Interviewer: The target is a C-type lectin domain-containing protein from Mytilus: MTLAVLFGIFFLLSDVSSECQLGWQHYEKTCYWFSTTTLSWHSAASSCRSHGAELASVLTAAENAYLRYFAAAFGHSYWIGGDDEVVEGSWTWAGTDAPIDYNDWGPGEPGGARNENCLAIYHPINYHWVDADCKYPSFRYICEKPYPESGPGHGIGK

The starting minibinder is: NREIKRSEEKIKRLEQFIKFLYKKLEEEKSKKNYNPDDVEIVEDAIEAVEEELAEEEAKLARLKAQ

Computed backbone of the complex, before any changes:
Amino acid sequence: MTLAVLFGIFFLLSDVSSECQLGWQHYEKTCYWFSTTTLSWHSAASSCRSHGAELASVLTAAENAYLRYFAAAFGHSYWIGGDDEVVEGSWTWAGTDAPIDYNDWGPGEPGGARNENCLAIYHPINYHWVDADCKYPSFRYICEKPYPESGPGHGIGK
Amino acid sequence: NREIKRSEEKIKRLEQFIKFLYKKLEEEKSKKNYNPDDVEIVEDAIEAVEEELAEEEAKLARLKAQ
């Protein structure tokens, strides 16, 4: 390995001590993890919770731009935390039960089928949002948790 | 004041992300067989982040005027 590569690796390790945990990506006040495996929506939600996280909520266009860019860079579809399982057509974020306000639905989405109640960033429509069958087992998923800040009083989520 | 500082920090992070996106846009457009879908994703991101930056700059101006 060249000296420059070793220096770059060391520099990255120095930053981990005060940042998101290894393998998680920092954006604003949030740490995101893009899974390398696929699950159904509910299994994905459980997996995120086992890491002290939730399926990602997307509250702003800039946040969506970040997630969409990296979903495309990795080349996969990803579950995120939206669902309308309780009331058809009433989409909420799983972690907070807050109504979804900002959206990036693909053309003709959500389709309105009662069996398509979970939200994904969907690569075949250029990584816009679709509603999909929550039991579909073959999307990756995005987890989020609050960025660890160094001081007290900053532990409020995003 | 804390809210002013938080807004200034957000502006810096948005500016850093915009700079990254413009670099990626140039890289995508310079490819021999560039993919319009990849360019669209970066262009959409730039538009969204620039709009949020403008909103945050307006918020900061209001905070400083109080």

How does it sit?

Designer: Two binder helices lie against the target. On the first, Phe17 touches target Tyr27 and Tyr66, and Phe20 meets target Tyr69. The second runs from target Asn126 past Arg68 to Thr60. All structures and outcomes here are computed predictions, not measurements.

Interviewer: Where does the first step, p.Ala48Asp in the binder, land relative to the start?

Designer: Below it, by prediction. Either side chain touches target Ala61, so the added charge may be unwelcome there.

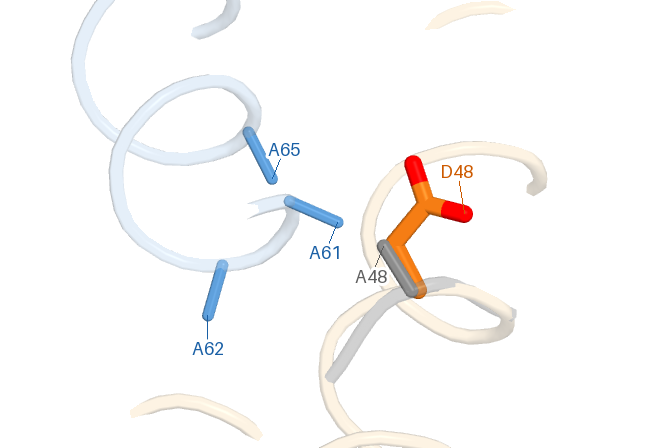
Binder change p.Ala48Asp, old side chain gray and new orange, with target Ala61, Ala62 and Ala65 in blue. Only one of the repeated predictions is pictured each time, with dashes for its possible hydrogen bonds; the text goes by what most predictions agree on, which may be fewer bonds.

Interviewer: Is binding preserved with p.Asp37Trp, p.Val42Glu and p.Ala48Val?

Designer: No, predicted binding is reduced. Val48 adds target Ala62, but position 37 leaves target Asn126, Glu42 puts charge against target Tyr69, and binder Glu52 loses its hydrogen bonds. The blame can't be apportioned.

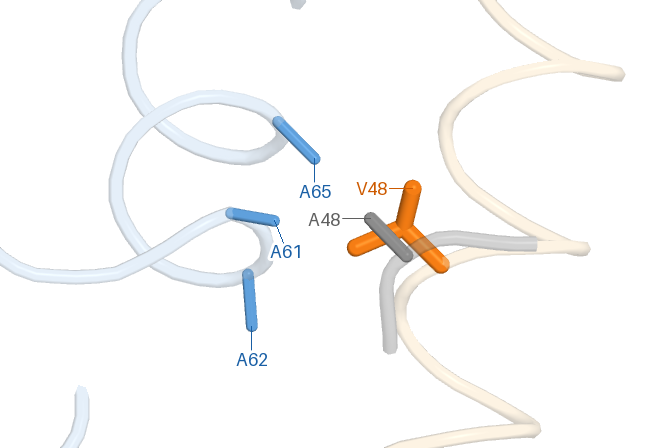
p.Ala48Val beside target Ala61, Ala62 and Ala65.

Interviewer: Do p.Phe20Lys, p.Ala48Arg and p.Val49Thr improve recognition?

Designer: No, modelled recognition worsens greatly, with no reliable placement. The original residues touch target Tyr69, Ala61 and Ala62 respectively, surfaces that probably favor nonpolar partners.

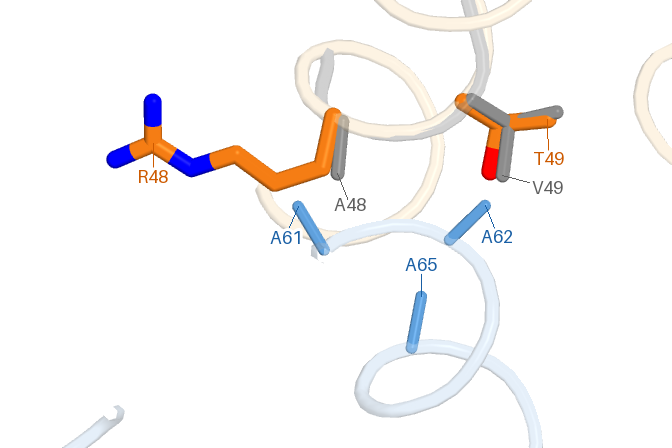
p.Ala48Arg and p.Val49Thr overlaid on the earlier pose, with target Ala61, Ala62 and Ala65.

Interviewer: Where do p.Arg13Met, p.Glu40Asp and p.Glu52Gln land?

Designer: Below the start, by prediction. Position 13 loses its salt bridge to target Glu28, and position 40 its hydrogen bond to target Asn126. Gln52 hydrogen-bonds to target Tyr27 and Glu28 instead of Thr60 and Ala62.

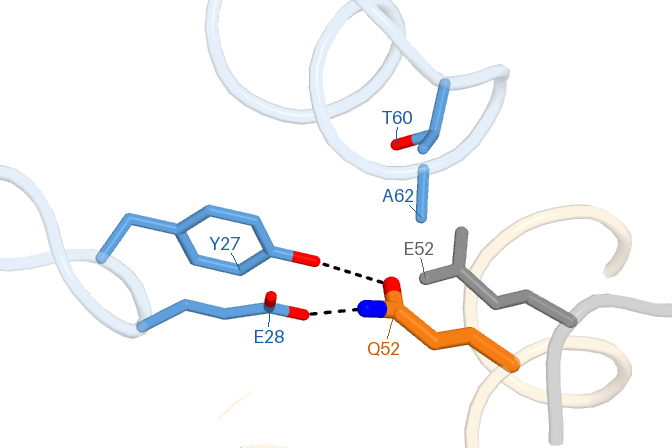
p.Glu52Gln with target Tyr27, Glu28, Thr60 and Ala62.

Interviewer: Does binding survive p.Phe17Glu?

Designer: Predicted binding falls sharply, and no dependable pose emerges. A carboxylate is probably a poor substitute for a ring against target Tyr27 and Tyr66.

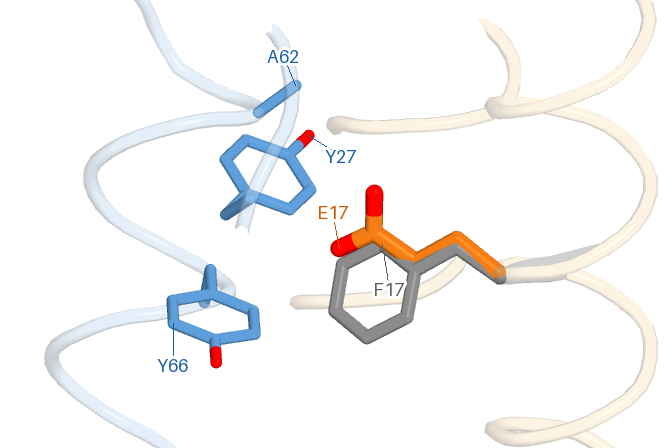
p.Phe17Glu overlaid on the earlier pose, with target Tyr27 and Tyr66.

Interviewer: Do p.Lys10Glu and p.Phe17Met improve recognition?

Designer: No, computed recognition worsens. Met17 still meets target Tyr27 and Tyr66, and Glu10 reaches target Thr60, but the binder shifts, losing Arg13's salt bridge and Glu40's hydrogen bond.

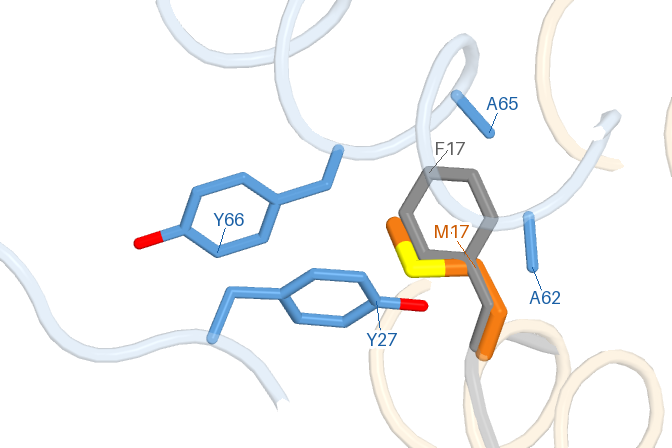
p.Phe17Met with target Tyr27, Ala65 and Tyr66, the old binder overlaid on the new pose.

Interviewer: Where does p.Glu52Lys land?

Designer: Below the start in predicted binding, with an uncertain pose. Glutamate hydrogen-bonds to target Thr60 and the backbone of target Ala62, an acceptor role lysine presumably cannot fill.

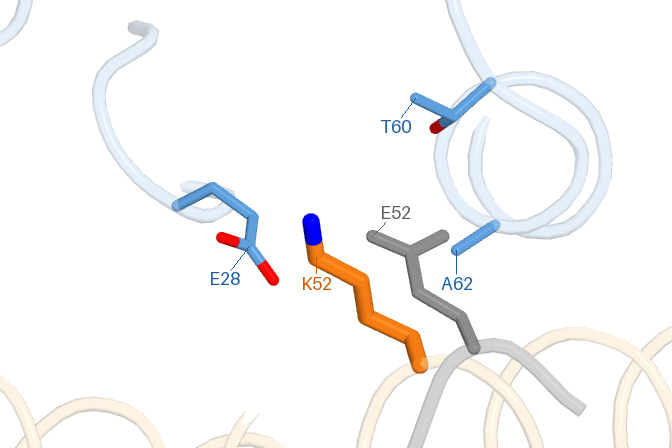
p.Glu52Lys with target Glu28, Thr60 and Ala62.

Interviewer: Is binding preserved with p.Ile41Leu, p.Asp44Glu and p.Val49Met?

Designer: Preserved and greatly improved, by prediction; this becomes the current lead. Leu41 trades target Asn126 for Arg68 and Ala72, Glu44 keeps the salt bridge to target Arg68, and Met49 extends beyond target Ala62 to Tyr27 and Tyr66. Fuller nonpolar packing may explain it, though no change is isolated.

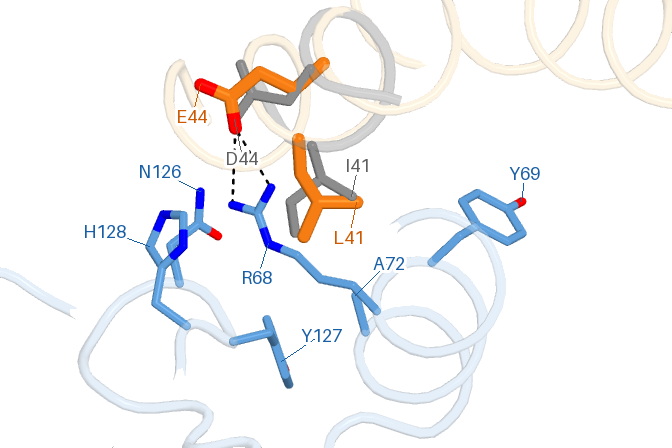
p.Ile41Leu and p.Asp44Glu with target Arg68, Tyr69, Ala72 and Tyr127.

Interviewer: Do p.Lys24Arg and p.Leu41Thr improve recognition?

Designer: No, modelled recognition is far worse, without a trustworthy pose. Lys24 only grazes target Tyr69, whereas Leu41 is well surrounded, making small, polar threonine the likelier cause.

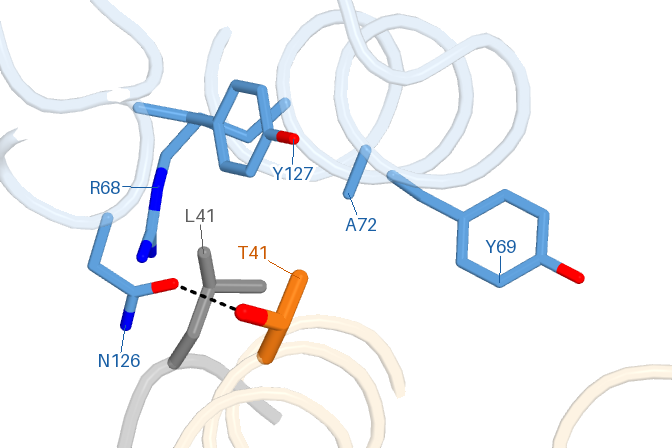
p.Leu41Thr with target Arg68, Tyr69, Ala72 and Tyr127.

Interviewer: Where does p.Ala45Val land relative to the current lead?

Designer: Above it in predicted binding, so it stays. Alanine just brushes target Ala65, while valine rests against target Ala65 and Tyr69, plausibly filling a gap.

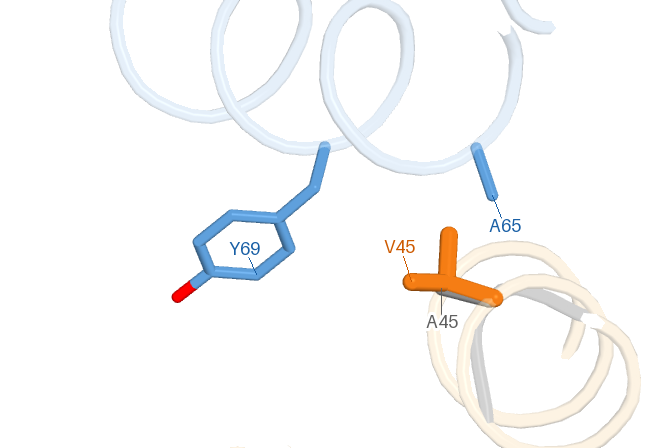
p.Ala45Val with target Ala65 and Tyr69, the old binder overlaid on the new pose.

Interviewer: Is binding preserved with p.Phe20Val?

Designer: Yes, essentially, by prediction. Binder positions 20 and 41 both lose packing against target Tyr69, apparently at little cost. The current lead keeps Phe20.

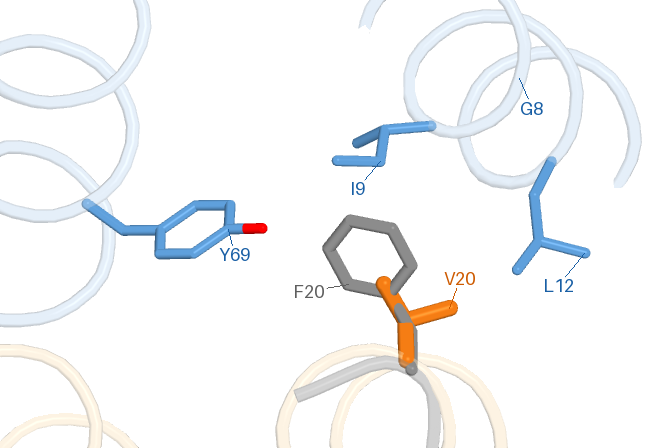
p.Phe20Val with target Ile9, Leu12 and Tyr69.

Interviewer: Do p.Glu40Lys and p.Glu55Lys improve recognition?

Designer: No, computed recognition is about the same, and neither is kept. Glu40 only skims target Asn126; Glu55 and both lysines make no lasting contact.

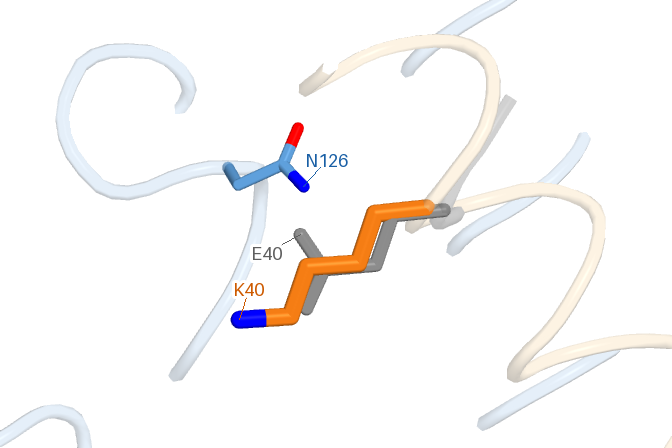
p.Glu40Lys with target Asn126.

Interviewer: Where do p.Phe17Leu and p.Glu52Trp land?

Designer: Far below the current lead, by prediction, with no reliable placement. Position 17 loses the ring now meeting target Tyr66 and Phe70, and tryptophan may crowd target Ala62. Either could be responsible.

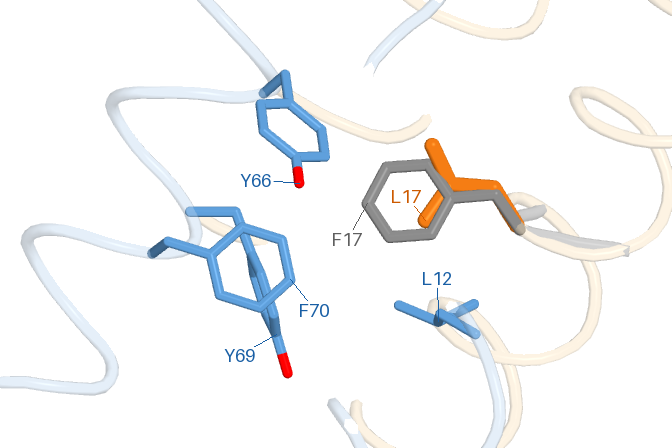
p.Phe17Leu overlaid on the earlier pose, with target Tyr66, Tyr69 and Phe70.

Interviewer: Is binding preserved with p.Tyr34Ser and p.Asp38Phe?

Designer: Preserved and improved, by prediction, and both carry forward. Asp38 has no stable partner, while Phe38 lies against target Tyr69 and Ala72. Binder loop position 34 makes no persistent contact either way, so the new ring is the likelier, though unproven, contributor.

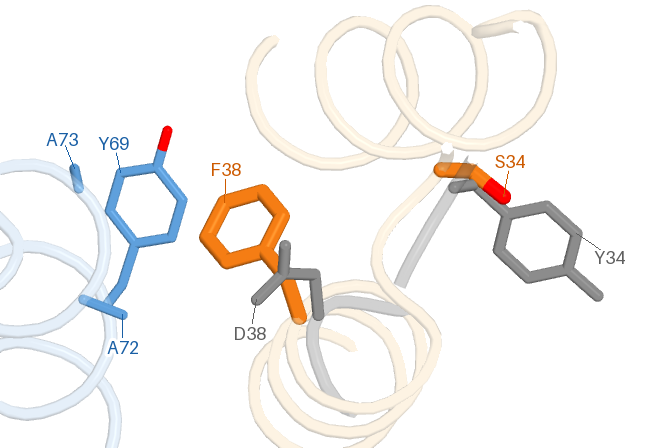
p.Asp38Phe and p.Tyr34Ser with target Tyr69, Ala72 and Ala73.

Interviewer: Does p.Leu41Glu improve recognition?

Designer: No, predicted recognition worsens greatly, leaving the pose uncertain. Leucine nestles among target Arg68, Ala72, Asn126 and Tyr127, where burying a charge is probably costly despite the arginine.

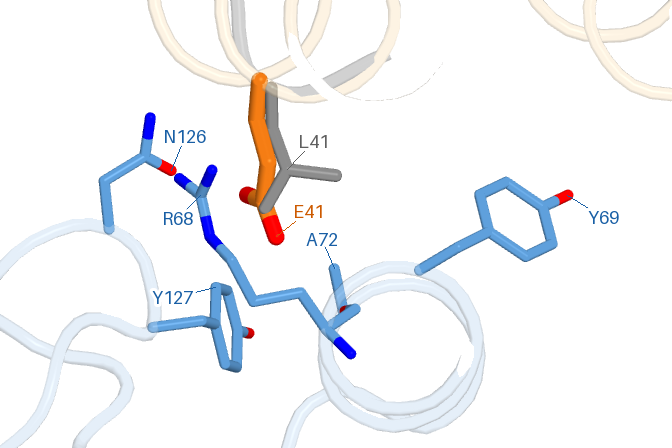
p.Leu41Glu overlaid on the earlier pose, with target Arg68, Ala72, Asn126 and Tyr127.

Interviewer: Where do p.Arg13Asn and p.Glu44Ala land?

Designer: On par in modelled binding, so the current lead stands. The salt bridges to target Glu28 and Arg68 both disappear, suggesting they add little here, perhaps because water competes for those charges.

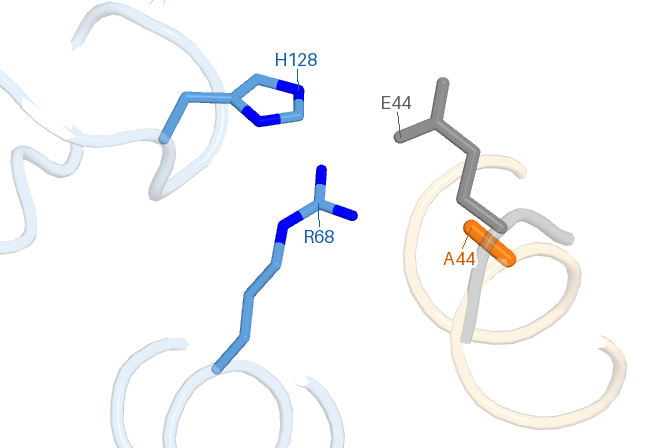
p.Glu44Ala with target Arg68 and His128.

Interviewer: Is binding preserved with p.Glu40Arg?

Designer: Yes, predicted binding is essentially unchanged, and glutamate stays. Either residue merely grazes target Asn126, which may be why charge matters little.

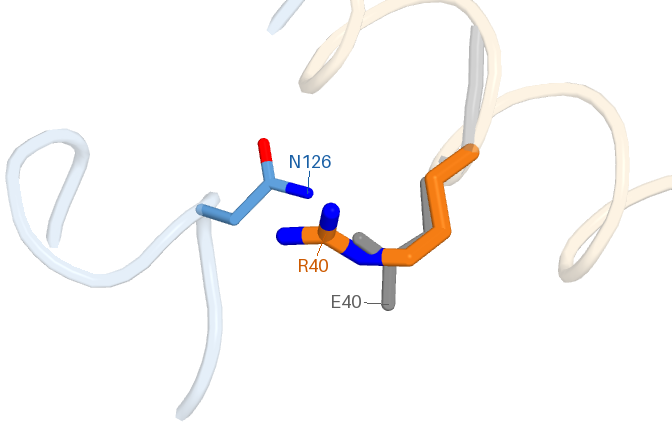
p.Glu40Arg with target Asn126.

Interviewer: Which design is best overall?

Designer: The one carrying p.Tyr34Ser, p.Asp38Phe, p.Ile41Leu, p.Asp44Glu, p.Ala45Val and p.Val49Met. It is predicted to bind far better than the start, with a confidently modelled interface: NREIKRSEEKIKRLEQFIKFLYKKLEEEKSKKNSNPDFVELVEEVIEAMEEELAEEEAKLARLKAQ

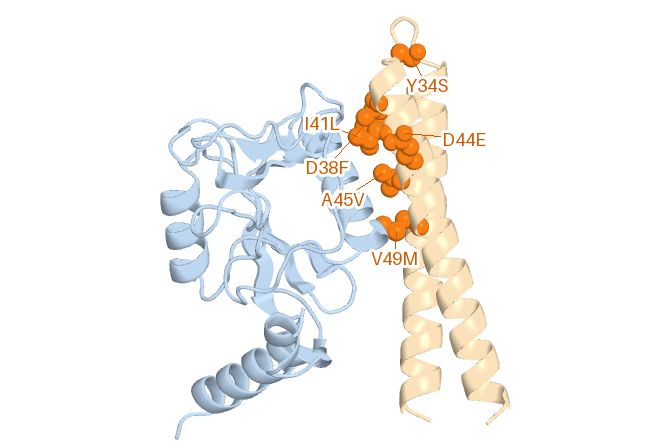
The final complex, target pale blue and binder pale orange, with side chains that differ from the start as orange spheres.

Interviewer: What does this target want from a binder?

Designer: The predictions favor nonpolar coverage of the target helix from Ala62 to Ala72. On the binder, that means an aromatic ring at 38 and valine at 45 against target Tyr69, leucine at 41 beside target Ala72 and Tyr127, and a long methionine at 49 reaching target Tyr27 and Tyr66. They also favor keeping binder Phe17 and Glu52, and a small alanine at 48.

Binder positions 20, 40 and 55 tolerate the replacements tried on later leads, as do the salt-bridging positions 13 and 44. The things to avoid are acidic residues at 17, 41 or 48, lysine at 52, and probably any polar side chain at 41.